Q: The target is the bacterial enzyme 3-deoxy-D-manno-octulosonate 8-phosphate phosphatase KdsC, with this sequence: MDTHDHIRLLCLDCDGVLTDGSLLISDAGEESKRFHVHDGLALKAWQASGRGVAVITARTSPALQRRMEELGITELHQGATDKRAVFDEILKRNRIEASSVAYMGDDLGDIPVLSCCGLAMAPANACSEVRAMAHWVAERRGGEGAVRESVEMLMRQSGEWDRFVERCTSGASENG

The starting design is a 77-residue minibinder: GMSLEELLAEIERLAAEVERLAAEFPGDREADDQAGHAERTLRFARRLMRSGQASPKYLRQLIEGLRSHIRKLRAKR

Predicted complex (target, then binder):
Amino acid sequence: MDTHDHIRLLCLDCDGVLTDGSLLISDAGEESKRFHVHDGLALKAWQASGRGVAVITARTSPALQRRMEELGITELHQGATDKRAVFDEILKRNRIEASSVAYMGDDLGDIPVLSCCGLAMAPANACSEVRAMAHWVAERRGGEGAVRESVEMLMRQSGEWDRFVERCTSGASENG
Amino acid sequence: GMSLEELLAEIERLAAEVERLAAEFPGDREADDQAGHAERTLRFARRLMRSGQASPKYLRQLIEGLRSHIRKLRAKR
């Protein structure tokens, strides 16, 4: 069946995907991250459709932890120096095939996952090697709505985005 | 300029060519990865067409990716 229901998991890098890739580090060693609220709403819509979200990042960030908790995303993997190994464990735990995963990454460390997932995606700011092998490259940059754009694209393929919009504009509201 | 249908037909031809070339290297991981990627490229192109989201720019980008796979496979010979 060539329907859009075969993508069951959206898997994302953080830096350069959920953020613009900038590191904001104080002299005291505190790190900050800037997330986009349009991505937040889109990730809630995706989860409300019964699909999962996972995040894999090489860095460790309390800010990322808090943002994921706020969005109800529990599949968060920080400190992942081998993203493919973590990805394979996520597949096993969730009993899904790589072909059911859409992955968004922006840099060389994402390529081992992008090479085997069902849909390889990149934000506009991805390095040239990632853009060249991605099946889909967002027009927006990471941290500026690229993740929202990918969710819209995926959910439009099944008509689910229009239904979500209808729910939001009929008197119900969602926070991103 | 090529129509969306002509661009899709080109994607179909190029994906078939990647498959043929990769079959010359049985058991080769790189060739297998390229064939798998080409199959997914074609599947994605078809979804874009069905959902009304295809554009000539997008389909040409997919064509470039497939041509890159073909060049890599031909260099293995």

Where do the two meet?

A: The structures and binding outcomes here are all computed, and none is a measurement. The site includes the target's Ser115 to Leu119, the stretch from Arg131 to Trp136, and the helical residues Met153 and Gln157.

On the binder's second helix, His37 hydrogen-bonds to target Met133 and His135, Arg40 bonds to the backbone of target Ser115 and Cys117, and Phe44 lies against target Leu119, His135, Trp136 and Met153. The following loop and the third helix add further contacts.

Q: What happens with p.Asp33Glu in the binder's second helix and p.Ser68Asn in its third?

A: Computed binding goes up sharply, and this variant becomes the best design so far. Neither original residue has a steady contact with the target, whereas Glu33 just reaches target Ser115 and Asn68 grazes target Ala132. Such light contacts do not explain so large a gain, and neither substitution can be credited alone. Both are carried forward.

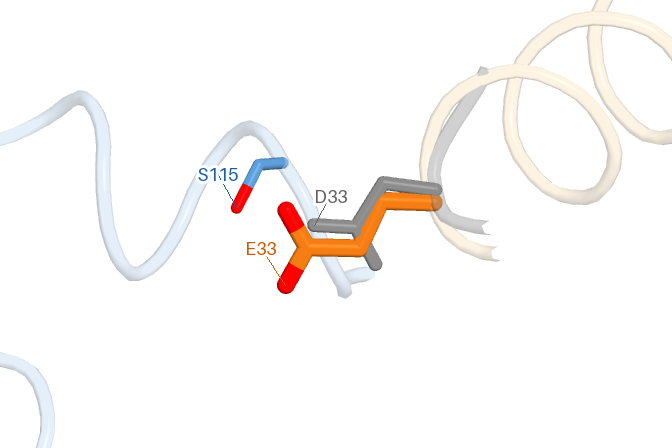
The substitution p.Asp33Glu is shown near target Ser115, with the old side chain gray, the new one orange and the target blue. In every panel, a dashed line is a polar contact in that particular model; some don't hold up in repeat predictions, and the text doesn't count them.

Q: What about p.Arg43Asn, in the second helix?

A: It is a far poorer predicted binder, so Arg43 stays. The arginine rests against target His4, while asparagine makes no lasting contact. The shorter side chain probably cannot reach the target's N-terminal segment, and it also gives up a positive charge near target Asp5.

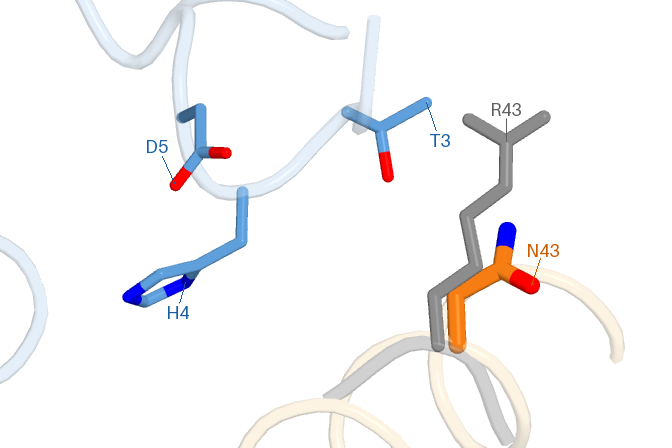
The substitution p.Arg43Asn is shown with target Thr3, His4 and Asp5.

Q: And p.His37Gln, p.Arg40Ser and p.Thr41Asn together, along that same helix?

A: The combination is expected to hurt badly and is dropped. Binder His37 nestles against target Met133 and His135 and hydrogen-bonds to both, Arg40 bonds to the backbone of target Ser115 and Cys117, and Thr41 brushes target His135. The variant cannot be placed reliably on the target, so its new contacts are unknown. Serine is probably too short to replace arginine, and glutamine lacks histidine's ring, but the three effects cannot be separated.

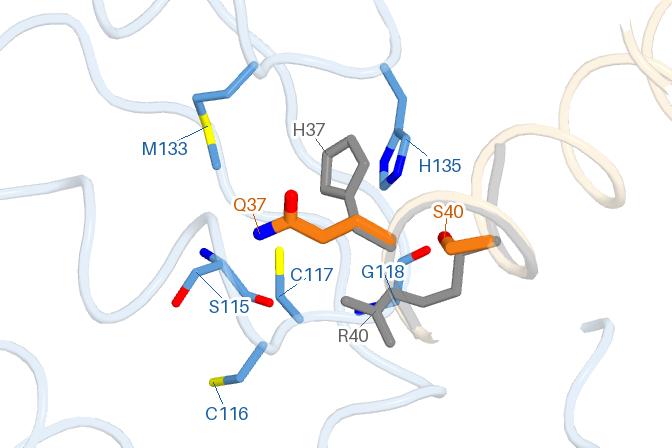
The substitutions p.Arg40Ser and p.His37Gln are overlaid on the earlier complex, with target Ser115, Cys117, Met133 and His135.

Q: How does p.Gln53Arg fare, in the loop after the second helix?

A: Computed binding goes down steeply, and Gln53 is retained. The glutamine lies against target Met153 and hydrogen-bonds to its backbone. No dependable arrangement emerges with arginine. It can donate hydrogen bonds too, but its extra length may not fit, and its charge may be unwelcome near target Arg156.

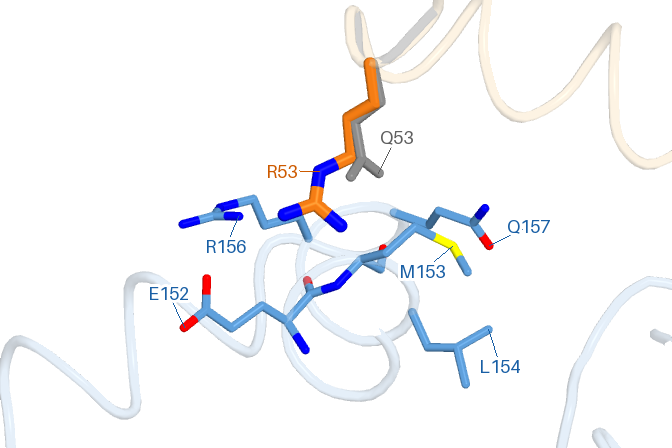
The substitution p.Gln53Arg is superimposed on the earlier complex, near target Met153, Arg156 and Gln157.

Q: What comes of pairing p.His37Ala with p.Arg47Thr, both in the second helix?

A: The pair makes a much poorer predicted binder and is not kept. Alanine has neither the ring nor the polar atoms that binder His37 presents to target Met133 and His135. Threonine is much shorter than Arg47, which leans on target Gln157. Either loss could matter, and the variant's position is too uncertain to show new contacts.

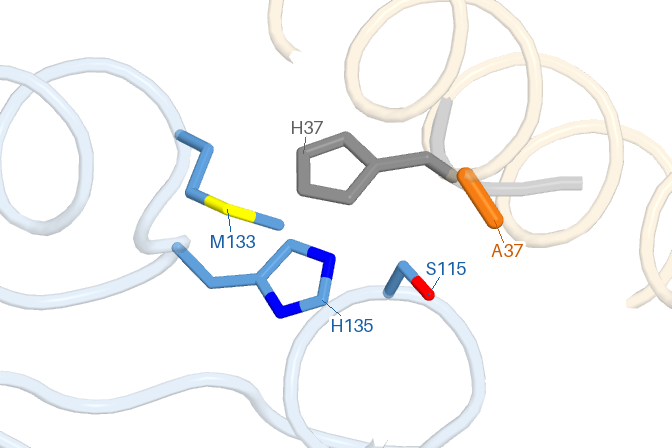
The substitution p.His37Ala is shown with target Ser115, Met133 and His135.

Q: In the third helix, what do p.Lys57Tyr and p.Tyr58Met do?

A: They are expected to hurt a great deal, so the best design so far is unchanged. Binder Lys57 only skims target Glu139, while Tyr58 sits against target Trp136. The variant has no trustworthy placement. Losing a positive charge near the glutamate, adding a bulky ring at 57 or altering the contact with the tryptophan could each contribute.

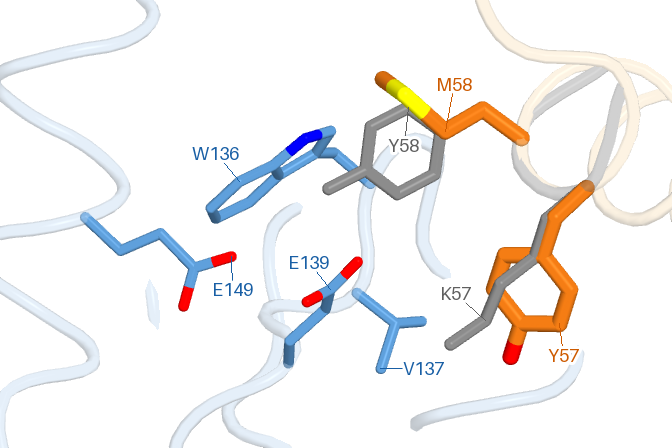
The substitutions p.Lys57Tyr and p.Tyr58Met are laid onto the earlier complex, with target Trp136, Val137, Glu139 and Glu149.

Q: What does p.Thr41Ser do in the second helix?

A: It gives a better predicted binder and becomes the best design so far. Threonine only brushes target His135, whereas serine hydrogen-bonds to it. Both carry a hydroxyl, so removing threonine's methyl group plausibly lets that hydroxyl turn toward the histidine.

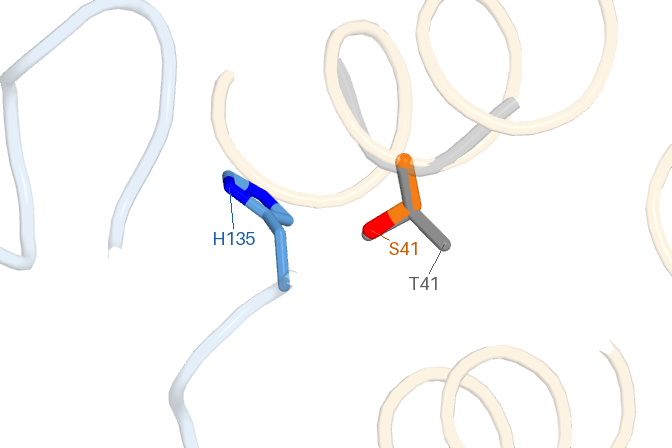
The substitution p.Thr41Ser is shown beside target His135.

Q: With Ser41 in place, how about p.Ser51Thr in the second helix, plus p.Tyr58Ser and p.Gly65Ile in the third?

A: Computed binding goes up, and all three are carried forward. Binder Gly65 hardly meets target Ala132, but Ile65 settles against target Met133 and His135. Thr51 rests on target Gln157, as the serine does. There are losses too: Ser58 gives up the contact with target Trp136, and binder Gln53 no longer lies snugly against target Met153, though its hydrogen bond remains.

The added nonpolar surface at 65 may outweigh those losses, but no variant isolates it. The tyrosine at 58 is evidently dispensable in this combination.

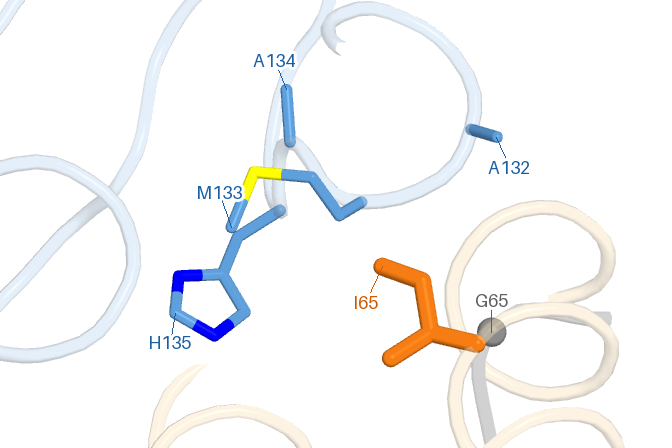
The substitution p.Gly65Ile is shown with target Ala132, Met133, Ala134 and His135.

Q: And p.Ser55Thr, in the loop between those helices?

A: Predicted binding is essentially unchanged, and Ser55 stays. Neither side chain holds a contact with the target, so the extra methyl group presumably has nothing to act on.

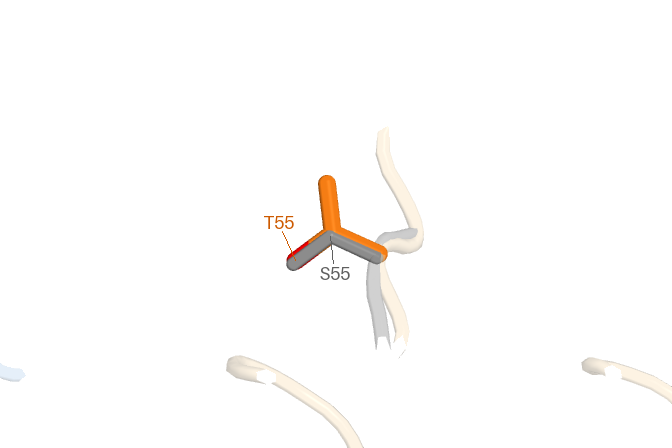
The substitution p.Ser55Thr is shown, with no target residue close enough to draw.

Q: What follows from p.Gln61Leu with p.Ile65Met, in the third helix?

A: This variant is a far poorer predicted binder and is set aside. Binder Gln61 hydrogen-bonds to the backbone of target Arg131 and Ala134, which a leucine side chain cannot do. Methionine remains nonpolar but is more flexible than Ile65, and may fit less well against target Met133 and His135. Both explanations are inferences, since the variant finds no clear position on the target.

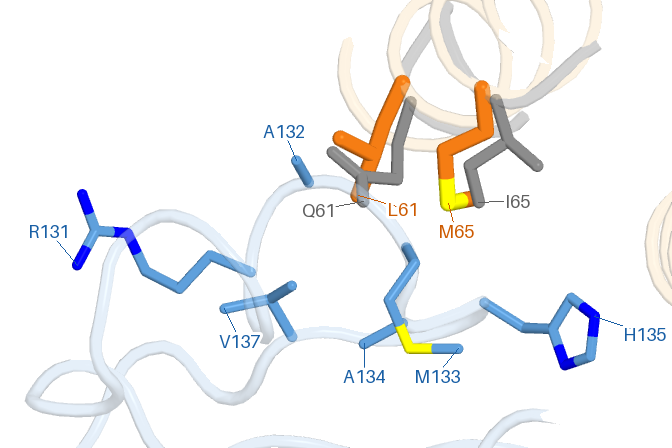
The substitutions p.Gln61Leu and p.Ile65Met are overlaid on the earlier complex, with target Arg131 to His135 and Val137.

Q: How does p.Asp32Glu turn out, in the second helix?

A: Computed binding holds about level, so Asp32 remains. Neither acid makes steady contact with the target. Elsewhere, binder Arg47 gains a hydrogen bond to target Gln157, with no evident overall benefit.

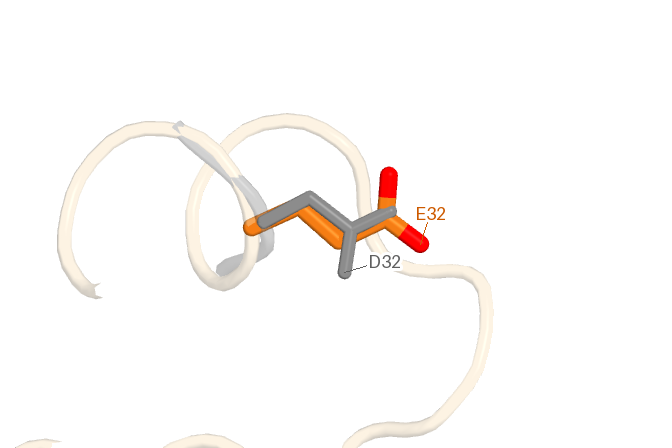
The substitution p.Asp32Glu is shown without any target residue in drawing range.

Q: What is the effect of p.Ser41Gln?

A: It is expected to hurt severely, and the serine is kept. Binder Ser41 hydrogen-bonds to target His135, while the glutamine variant yields no reliable complex. Glutamine is polar as well, so size is the likelier problem. A tight space would also fit serine's advantage over threonine and the poor result of the combination containing Asn41.

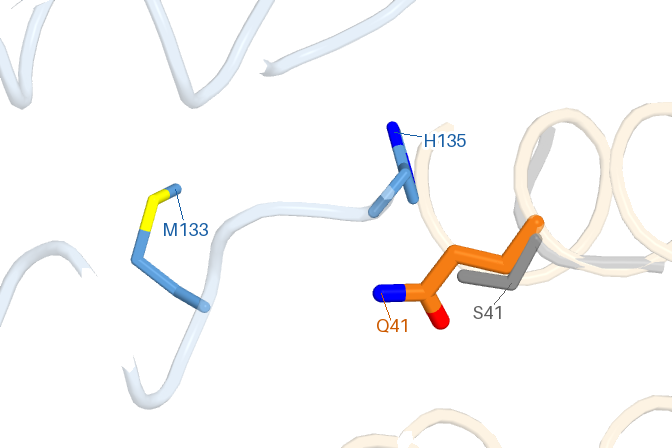
The substitution p.Ser41Gln is superimposed on the earlier complex, beside target Met133 and His135.

Q: What about p.Phe44Asn in the second helix with p.Ile65Gln in the third?

A: Computed binding goes far down, and neither is adopted. Binder Phe44 fits against target Leu119, His135, Trp136 and Met153, and Ile65 covers target Met133 and His135. Polar amides probably suit these largely nonpolar surfaces poorly, although the new contacts cannot be established or the blame divided.

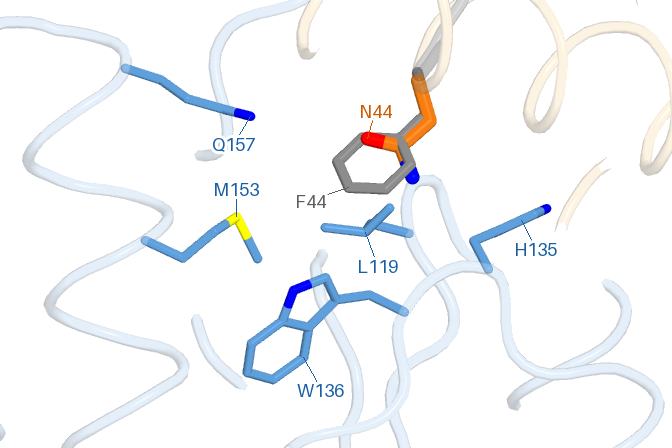
The substitution p.Phe44Asn is laid onto the earlier complex, with target Leu119, His135, Trp136 and Met153.

Q: And p.Phe44Pro alone?

A: The result is a much poorer predicted binder, so Phe44 stays. Proline removes the aromatic ring from the patch around target Trp136. It also lacks the backbone hydrogen that a helix uses for its internal bonding. With no convincing placement for the variant, lost contact and a distorted helix are both plausible causes.

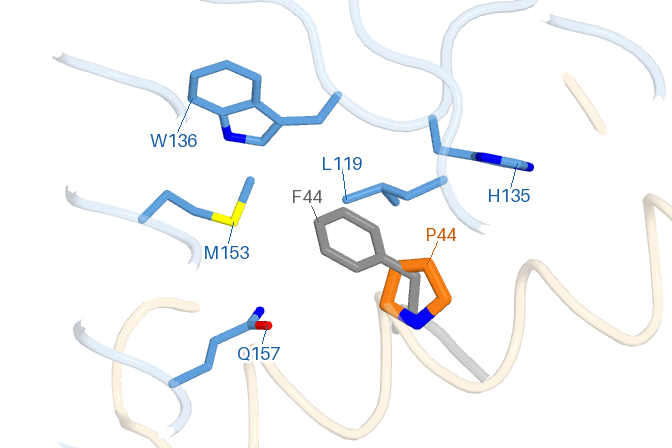
The substitution p.Phe44Pro is overlaid on the earlier complex, among target Leu119, His135, Trp136 and Met153.

Q: How do p.Glu33Asp, p.Phe44Val and p.Arg47Glu do together, all in the second helix?

A: They are expected to hurt greatly and are discarded. Binder Glu33 lightly touches target Arg84 and Ser115, and aspartate has less reach. Valine is nonpolar but probably too small to span the patch under binder Phe44. Glutamate reverses the charge of Arg47, which rests on target Gln157, and might be repelled by target Asp5. How this variant would sit is unresolved, so no single cause stands out.

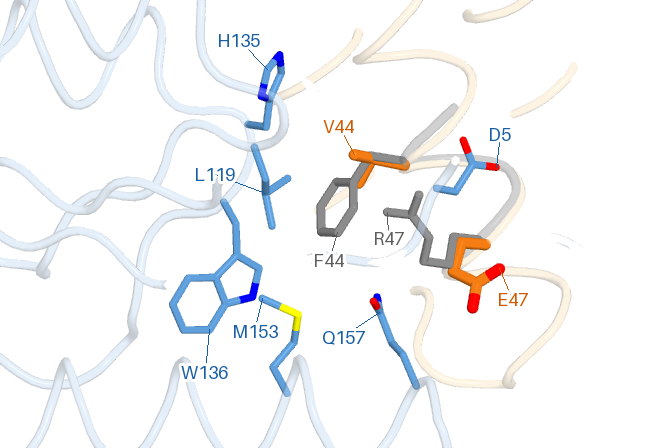
The substitutions p.Phe44Val and p.Arg47Glu are superimposed on the earlier complex, with target Asp5, Leu119, Trp136, Met153 and Gln157.

Q: What happens with p.Phe44Leu and p.Gln61Lys?

A: Computed binding goes down heavily, leaving the best design so far as it is. Leucine keeps binder position 44 nonpolar but offers no flat ring to target His135 and Trp136. Lysine may fail to reproduce the bonds from binder Gln61 to the backbone of target Arg131 and Ala134, and it brings a positive charge near that arginine. The variant cannot be positioned with confidence, and either substitution could be responsible.

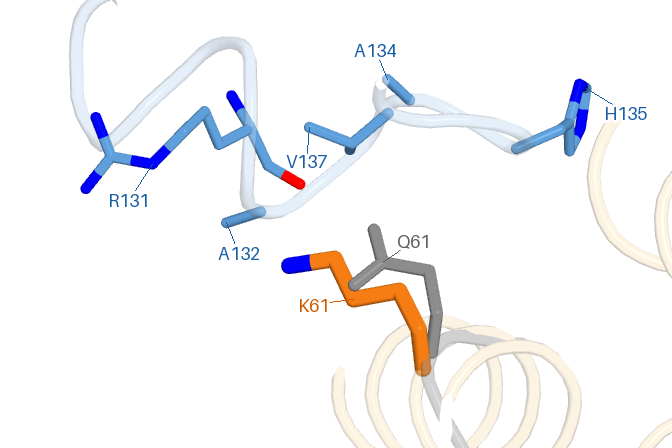
The substitution p.Gln61Lys is laid onto the earlier complex, near target Arg131, Ala132, Ala134, His135 and Val137.

Q: Which design comes out best overall?

A: It is the one carrying p.Asp33Glu, p.Thr41Ser, p.Ser51Thr, p.Tyr58Ser, p.Gly65Ile and p.Ser68Asn. It is a far better predicted binder than the starting design, and its interface is modelled with confidence.

Its sequence is: GMSLEELLAEIERLAAEVERLAAEFPGDREADEQAGHAERSLRFARRLMRTGQASPKSLRQLIEILRNHIRKLRAKR

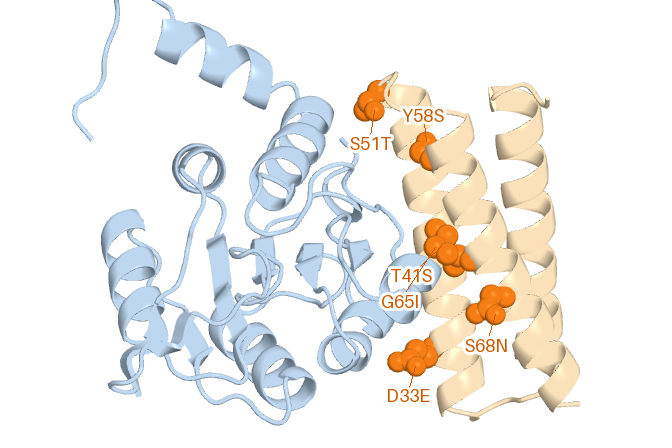
The whole final complex is shown with the target pale blue, the binder pale orange and the side chains that differ from the start as orange spheres.

Q: What does this target want from a binder?

A: The predictions favor surrounding target His135. The binder does this with hydrogen bonds from His37 and a small Ser41, and with nonpolar contacts from Phe44, Leu62 and Ile65. An aromatic ring at 44 also reaches target Leu119, Trp136 and Met153. Every variant lacking it fares much worse, though only proline is tested alone.

Around that center, they favor polar side chains that reach the target's backbone: binder Arg40, Gln53 and Gln61. At the edge, binder Arg43 forms a salt bridge with target Asp5 in the final model, while Arg47 and Thr51 rest on target Gln157. Binder Glu33 and Asn68 are favored as a pair, for reasons the contacts leave unclear.

The predictions argue against glutamine at binder position 41, asparagine at 43, proline at 44 and arginine at 53. Less directly, since the evidence comes from combined substitutions, they discourage replacing His37, Arg40, Arg47, Gln61 or Ile65. Conservative changes at 32 and 55, which make no steady contact with the target, leave computed binding about the same.